The target is the ISO-S3 31 kDa protein from Bacteroidota, or possibly one domain of it: MKHTNLIKDYQVKAPNRLWVADITYLGNRENPAYLSLITDAYSKKIVGYDVSDSLASTSSLKALKSALKKEKIEELIHHSDRGLQYCSDDYQKVLNQYNIRCSMTQESDPYENAIAERINGILKQEYDIDKFNVNLQCRKKLVADVIKIYNEKRPHFSNHFLTPKQMHTQQELVPKLYKRKSDTVGKTVPLD

The starting design is a 64-residue minibinder: DDDERMKKLKKELKKKLKKLAKALKNGSDPDVIDEALEEFLRAIFRLQVFKIFRRIEKEEEDDD

Modelled complex:
Amino acid sequence: MKHTNLIKDYQVKAPNRLWVADITYLGNRENPAYLSLITDAYSKKIVGYDVSDSLASTSSLKALKSALKKEKIEELIHHSDRGLQYCSDDYQKVLNQYNIRCSMTQESDPYENAIAERINGILKQEYDIDKFNVNLQCRKKLVADVIKIYNEKRPHFSNHFLTPKQMHTQQELVPKLYKRKSDTVGKTVPLD
Amino acid sequence: DDDERMKKLKKELKKKLKKLAKALKNGSDPDVIDEALEEFLRAIFRLQVFKIFRRIEKEEEDDD
Repeated sequence: MKHTNLIKDYQVKAPNRLWVADITYLGNRENPAYLSLITDAYSKKIVGYDVSDSLASTSSLKALKSALKKEKIEELIHHSDRGLQYCSDDYQKVLNQYNIRCSMTQESDPYENAIAERINGILKQEYDIDKFNVNLQCRKKLVADVIKIYNEKRPHFSNHFLTPKQMHTQQELVPKLYKRKSDTVGKTVPLD
Repeated sequence: DDDERMKKLKKELKKKLKKLAKALKNGSDPDVIDEALEEFLRAIFRLQVFKIFRRIEKEEEDDD
């Protein structure tokens, strides 16, 4: 099935309206590992993931299903590249079952999945998620803990310095650390 | 050797905290303060992740 890029001019204004999907490599030749991610574009929260030693579509499908189990969706766009995992019949059937609109990158459109690239960068550069030579079971434990810390503790400037979890719940909080000069209304990101 | 890595991570955290404190004391531009804050948070998270790795590594040894 041919899918176009539905998000070119789309502005996400709430959680669970746009999910971006990606697969990134965490392992090495001795201990191969791939991380399938589903990230909410509004909050930057990782809402689903799976760690596997292969690129089989079952791992990407597990990540999608874990997000669907935890999240309440109504009108959702799923955005990814044209990878074989996302184009698979099983993956597409789950999207159709949940009435999720499928969006995919186009070859002529650079920057079409910048959110996924940013999240991969954060996990690898700030959390060193790929820096440890560990077996798959240890990698799964490490990834689970890191994603929890990322979601709960890592603020984003694009989220008015809220963490992904805070932005995902859209709770209004007052920052206790400092205010930037441009924040004149006193309605800002809460910090503990 | 893990103790040495922990010591290096703690030293880096102290360095980044000192940089952030200096930027705040000097009334630096907001972009400079934001960068220093991000570097400080990164140092915290790296230390946390290393602690998680050591716990996982210890759990694997105890399972043997």

The binder meets the target through its second helix. At one end of the site are the target's Phe157 and Phe161, along with the positively charged Arg118 and Arg154. The middle combines a polar stretch, Gln125, Glu126 and Asp128, with the mainly nonpolar side chains of Tyr127, Phe132, Val146 and Ile149. At the other end lie Val134, Cys138, Lys141, Leu142 and Asp145.

None of these binders was made or assayed, so every structure and binding effect is a prediction. Each step applies one or more substitutions to the template, the best design so far, and is judged against it.

Step 1 tries I44R, which is predicted to bind worse. The binder's Ile44 has no lasting contact with the target, and the arginine variant cannot be placed with confidence, so contacts do not explain the loss. The starting design remains the template.

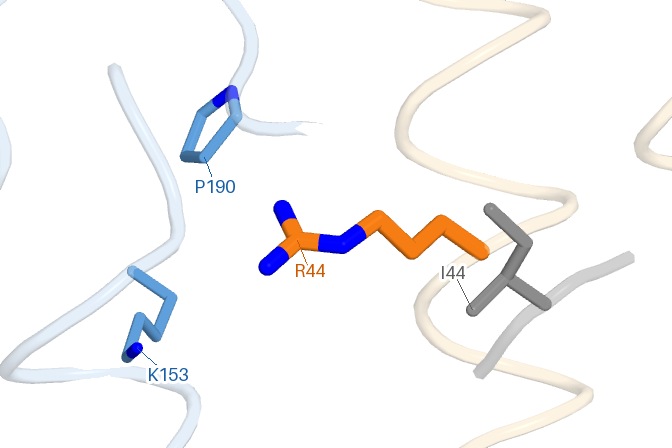
I44R near target Lys153 and Pro190, with the old side chain in gray, the new one in orange and target residues in blue. The close-ups each come from a single predicted structure, whose polar contacts are dashed; the text follows the consensus of the predictions, so the two can differ.

With R46Y in step 2, the modelled interaction gets weaker. The binder's Arg46 lies against target Asp128, forms a salt bridge with it and hydrogen-bonds to the backbone of Gln125. The tyrosine variant has no reliable pose, but a neutral ring cannot form that salt bridge, a plausible reason for the drop. Arg46 stays.

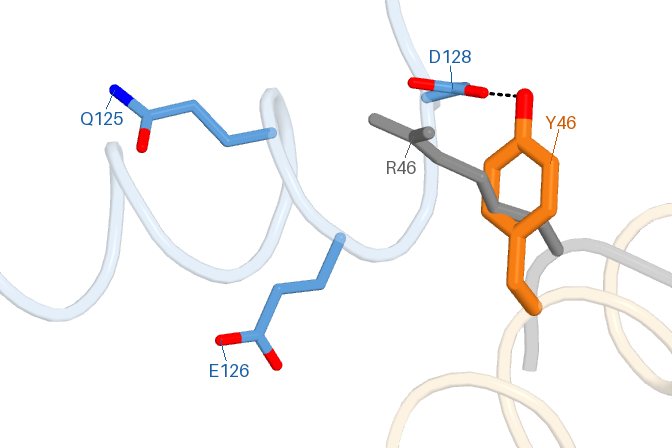
R46Y with target Gln125, Glu126 and Asp128.

Step 3 combines D34R+F45I+I56V and is predicted to bind worse. In the template, Asp34 touches target Phe157 and pairs with Arg180, Phe45 rests against Tyr127, Ile149, Lys153 and Arg154, and Ile56 meets Cys138, Lys141 and Leu142. The variant reverses a charge and shrinks two hydrophobic side chains. Its placement is uncertain and no single substitution can be blamed, so all three are dropped.

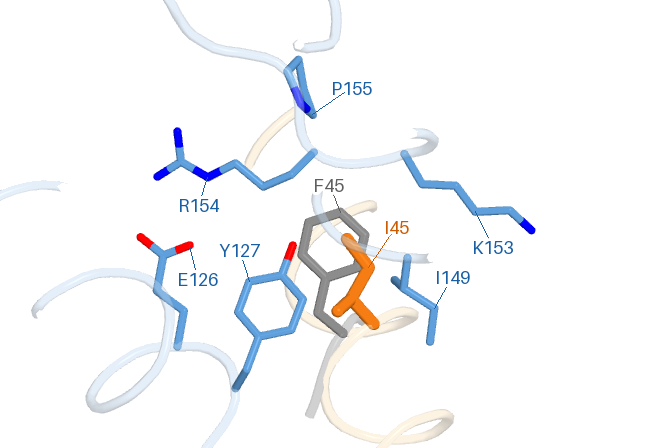
F45I among target Glu126, Tyr127, Ile149, Lys153, Arg154 and Pro155.

Step 4, Q48E, is predicted to bind better. Glutamine and glutamate both merely graze target Ile149, so the direct contact offers no explanation. Elsewhere, binder Leu41 reaches target Phe161 and Arg46 gains a hydrogen bond to the backbone of Glu126, while Glu60 loses its salt bridge to Lys141. The benefit may be indirect, through how the helix sits. Glu48 enters the template.

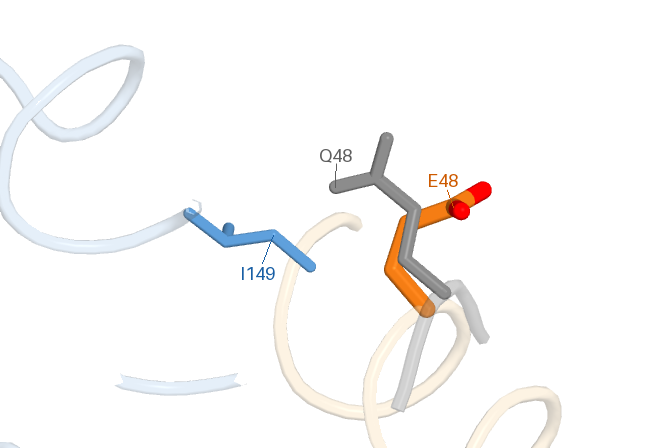
Q48E beside target Ile149.

In step 5, V49M+F50S+E59M makes the modelled interaction much weaker. The binder's Val49 sits against target Tyr127 and Val146, Phe50 meets Phe132, and Glu59 has no steady partner. Methionine could crowd the space that valine fills, and serine gives up an aromatic contact. Without a trustworthy pose or separate tests, both remain guesses, and the variant is set aside.

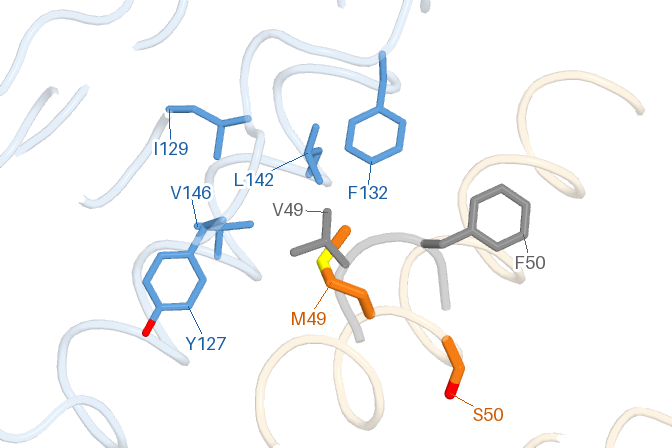
V49M and F50S with target Tyr127, Ile129, Phe132, Leu142 and Val146.

E60L, in step 6, leaves predicted binding about the same. Leucine touches target Cys138 just as glutamate does, while farther along the helix binder Glu38 loses contact with Phe157. Glu60 has no salt bridge to give up in this template, which may be why its charge is dispensable, but a more hydrophobic side chain brings no evident gain. Glu60 is kept.

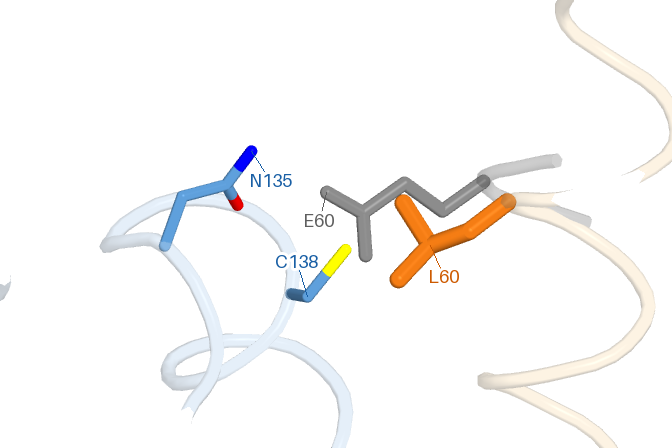
E60L near target Asn135 and Cys138.

Step 7 brings L37Q+F53W+E60R, predicted to bind far worse. In the template, Leu37 contacts target Phe161, Phe53 lies against Phe132 and Val134, and Glu60 touches Cys138. A polar group facing Phe161, a bulkier ring at position 53 or a positive charge near target Lys141 could each be costly. The variant finds no dependable pose, the causes cannot be separated, and the template is unchanged.

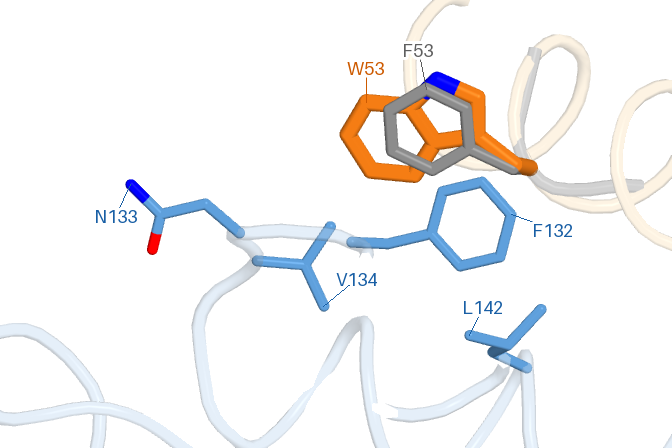
F53W with target Phe132, Asn133, Val134 and Leu142, the variant overlaid on the earlier design's pose.

The modelled interaction gets stronger with R42K in step 8. The binder's Arg42 forms a salt bridge with target Glu126, but also comes close to the like charge of Arg154. Lysine keeps touching Glu126, with neither the salt bridge nor the close approach to Arg154. Relief from repulsion may therefore outweigh the lost pairing. Lys42 is carried forward.

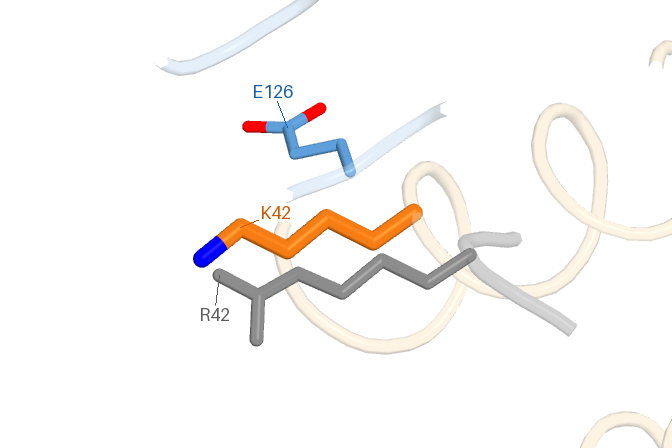
R42K next to target Glu126.

Step 9 removes a side chain with F45G, and the design is predicted to bind worse. The Phe45 ring spans target Tyr127, Ile149, Lys153, Arg154 and Pro155, whereas glycine only brushes Glu126 and Tyr127. The pose shifts: binder Ile52 reaches Leu142 and Val146, and Arg46 forms a backbone-to-backbone hydrogen bond with Glu126. However, Arg46 loses its bond to Gln125, Leu41 leaves Phe161, and binder Arg5 loses a salt bridge to Asp128. In this template the gains apparently fall short of the losses, so Phe45 stays.

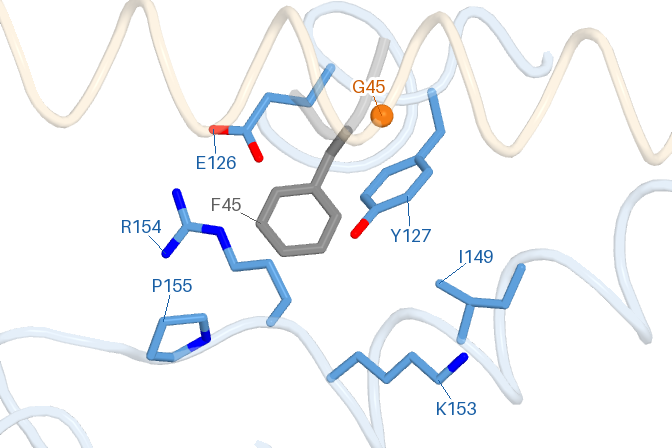
F45G with target Glu126, Tyr127, Ile149, Lys153, Arg154 and Pro155.

In step 10, V49T makes little difference to predicted binding. Valine here contacts target Tyr127, Phe132 and Val146. Threonine, similar in shape but polar, keeps only Tyr127 and hydrogen-bonds to its backbone, which may offset the lost packing. Among other adjustments, binder Ile52 gains Leu142 while Phe45 loses Pro155. The template keeps Val49.

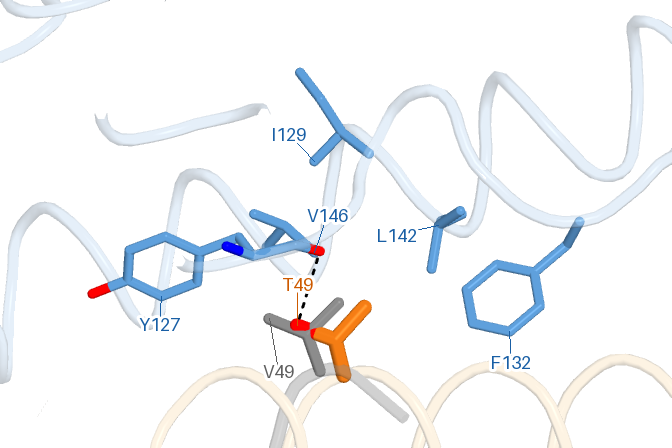
V49T among target Tyr127, Ile129, Phe132, Leu142 and Val146.

Step 11 tries V49A, and the modelled interaction weakens. Alanine also retains Tyr127 while losing Phe132 and Val146, but it has no hydroxyl to offer a hydrogen bond in return. That could explain the difference from threonine, since binder Ile52 again gains Leu142 and Phe45 again loses Pro155. The substitution is not adopted.

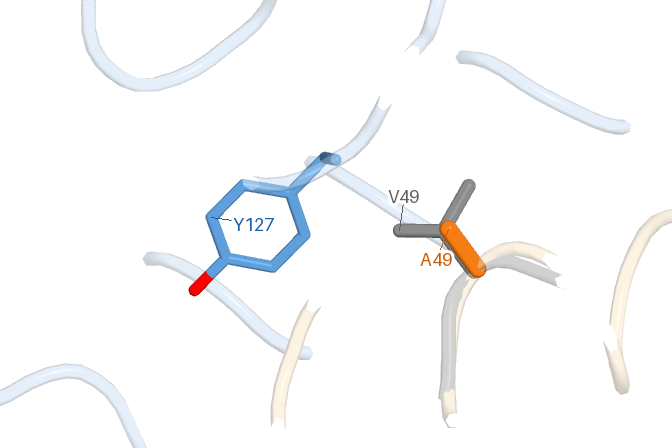
V49A beside target Tyr127, with the old binder overlaid on the new pose.

Step 12 repeats R46Y on the current template, where it is predicted to bind far worse. Arg46 now hydrogen-bonds to the backbones of both target Gln125 and Glu126, besides pairing with Asp128. Once more the tyrosine variant cannot be positioned reliably. The two results suggest that this acidic stretch prefers a flexible, positively charged partner, and Arg46 is retained.

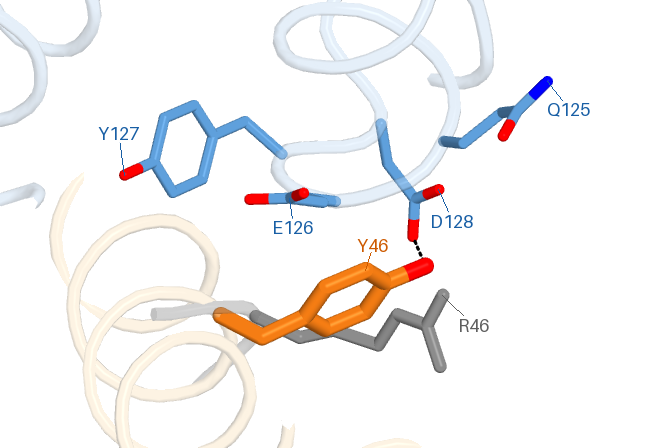
R46Y with target Gln125, Glu126, Tyr127 and Asp128.

E48S, in step 13, is predicted to bind worse. Glu48 has no persistent target contact in this template and serine only skims Ile149, so the contacts leave the result unexplained. Glutamate has now outperformed two neutral residues, which hints that its charge matters. Glu48 remains.

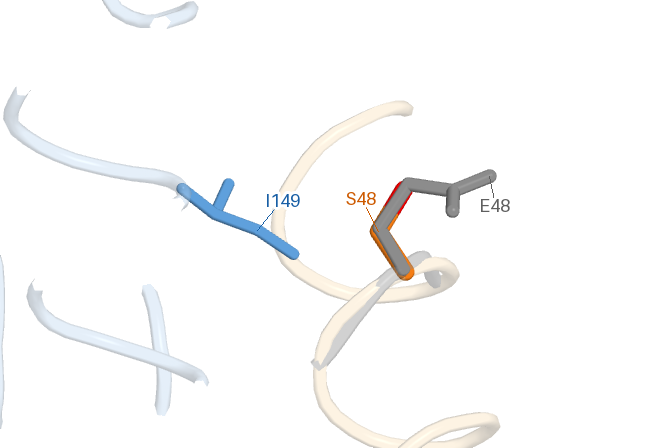
E48S near target Ile149.

Step 14 introduces F53Y, and the modelled interaction gets stronger. Tyrosine lies against target Phe132 and Val134, as phenylalanine does. Its hydroxyl makes no identified hydrogen bond, so the source of the gain is unclear, although the aromatic packing is preserved. Tyr53 joins the template.

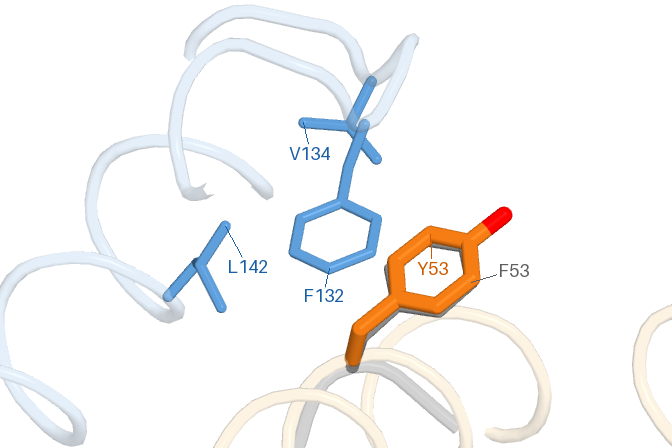
F53Y with target Phe132, Val134 and Leu142.

Step 15 combines F45G+R46K+V49A and is predicted to bind better. Gly45 gives up the ring's broad contact and only grazes target Glu126 and Tyr127. Lys46 keeps the salt bridge to Asp128 and the hydrogen bond to the Gln125 backbone, and its own backbone bonds to that of Glu126. Ala49 touches Tyr127 and Phe132, where valine touched Tyr127 and Val146. Binder Ile52 gains Leu142 and Val146, while Leu41 loses Phe161.

F45G and V49A each weakened predicted binding on their own, so context matters. Two small side chains a helical turn apart may let the helix settle closer, with lysine preserving the polar contacts. But R46K is not tested alone, and the template now includes Tyr53, so no single substitution earns the credit. All three are carried forward.

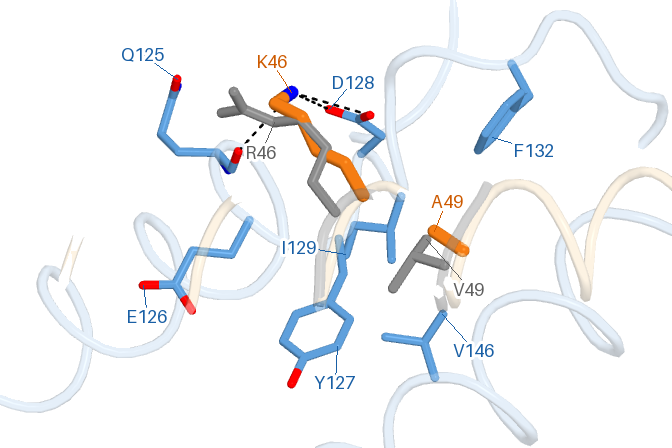
R46K and V49A with target Gln125, Glu126, Tyr127, Asp128, Ile129, Phe132 and Val146.

With I56F in step 16, predicted binding is far worse. Ile56 fits against target Cys138, Lys141 and Leu142, while phenylalanine keeps the last two and loses Cys138. Both residues are hydrophobic, so shape is the likelier cause: a large flat ring may suit this spot poorly. Ile56 stays.

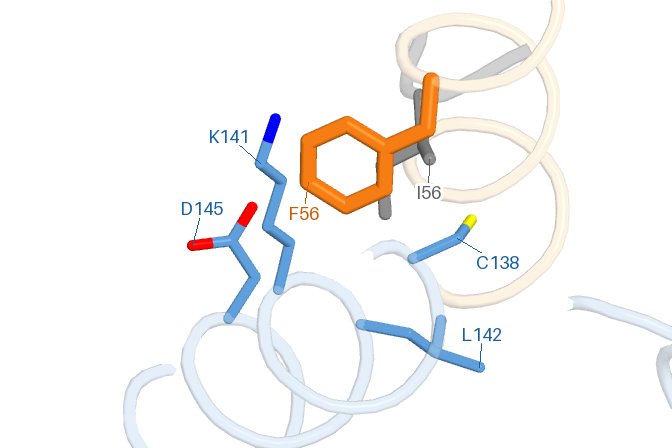
I56F among target Cys138, Lys141, Leu142 and Asp145.

Step 17, I52V, leaves the modelled interaction essentially unchanged. The shorter valine still meets target Leu142 and Asp145 but no longer reaches Val146 or Ile149. Binder Glu48 picks up contact with Ile149, perhaps compensating in part. With no clear gain, the template keeps Ile52.

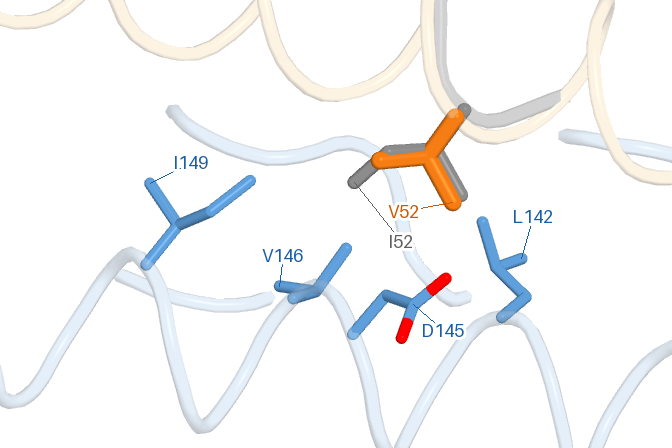
I52V with target Leu142, Asp145, Val146 and Ile149.

In step 18, D34M+I44R+F50Q is predicted to bind about as well as the template. Met34 touches target Phe157 as aspartate does, and Arg44 adds a hydrogen bond to the backbone of Lys153, where isoleucine had no steady contact. Gln50 keeps only a glancing contact with Phe132, and binder Leu37 and Glu38 lose Phe157. Gains and losses may cancel. I44R, unfavorable alone in step 1, is tolerated in this setting, but the set is not adopted.

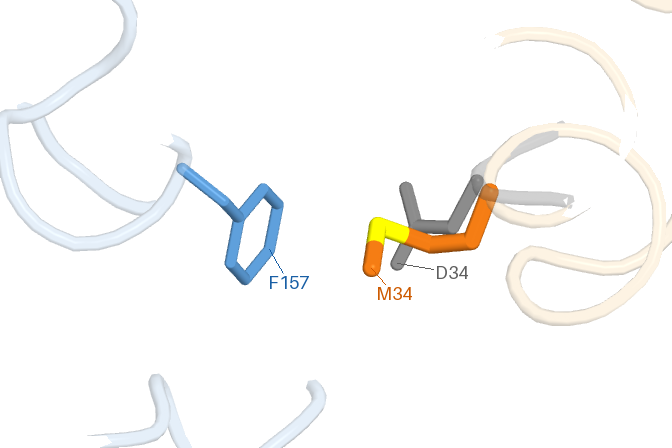
D34M beside target Phe157, with the old binder overlaid on the new pose.

The best design is the one from step 15, carrying R42K+F45G+R46K+Q48E+V49A+F53Y. It has a confidently modelled interface and is predicted to bind far better than the start: DDDERMKKLKKELKKKLKKLAKALKNGSDPDVIDEALEEFLKAIGKLEAFKIYRRIEKEEEDDD

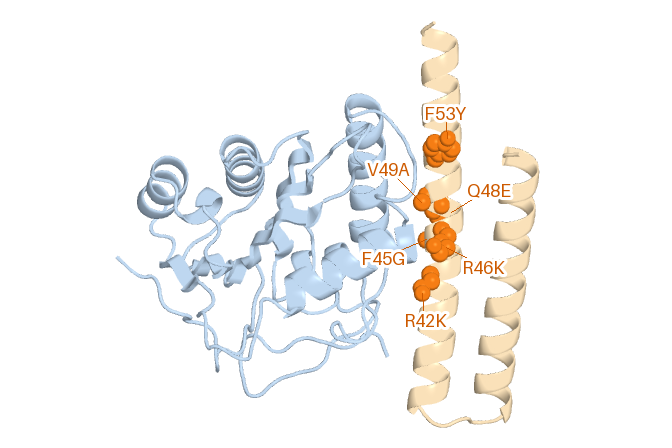
The whole final complex, with the target in pale blue, the binder in pale orange and the side chains that differ from the start as orange spheres.

For this target, the predictions favor a helix with a positive side chain at binder position 46, pairing with target Asp128 and hydrogen-bonding to the backbone around Gln125. Arginine and lysine both fill that role, while tyrosine fares poorly. They also favor lysine over arginine at 42, where target Glu126 lies near Arg154, and glutamate at 48, for reasons the contacts do not reveal.

The preferred nonpolar contacts are tyrosine at 53 against target Phe132 and Val134, isoleucine or valine at 52 against Leu142, and isoleucine rather than phenylalanine at 56. Binder Leu37, Leu41 and Phe50 add packing against target Phe157 and Phe161, Pro155, and Phe132 respectively. Glu38 pairs with Arg118 and Arg154, and Arg55 with Asp145. None of these five positions is varied alone, so their individual importance is unknown.

Positions 45 and 49 are best treated together: glycine and alanine are favored as a set with Lys46 and Tyr53 present, whereas either one introduced alone weakens predicted binding. Beyond such isolated trimming, the predictions argue against aromatic rings at 46 and 56, and against keeping a salt bridge at 42 that brings a like charge close as well.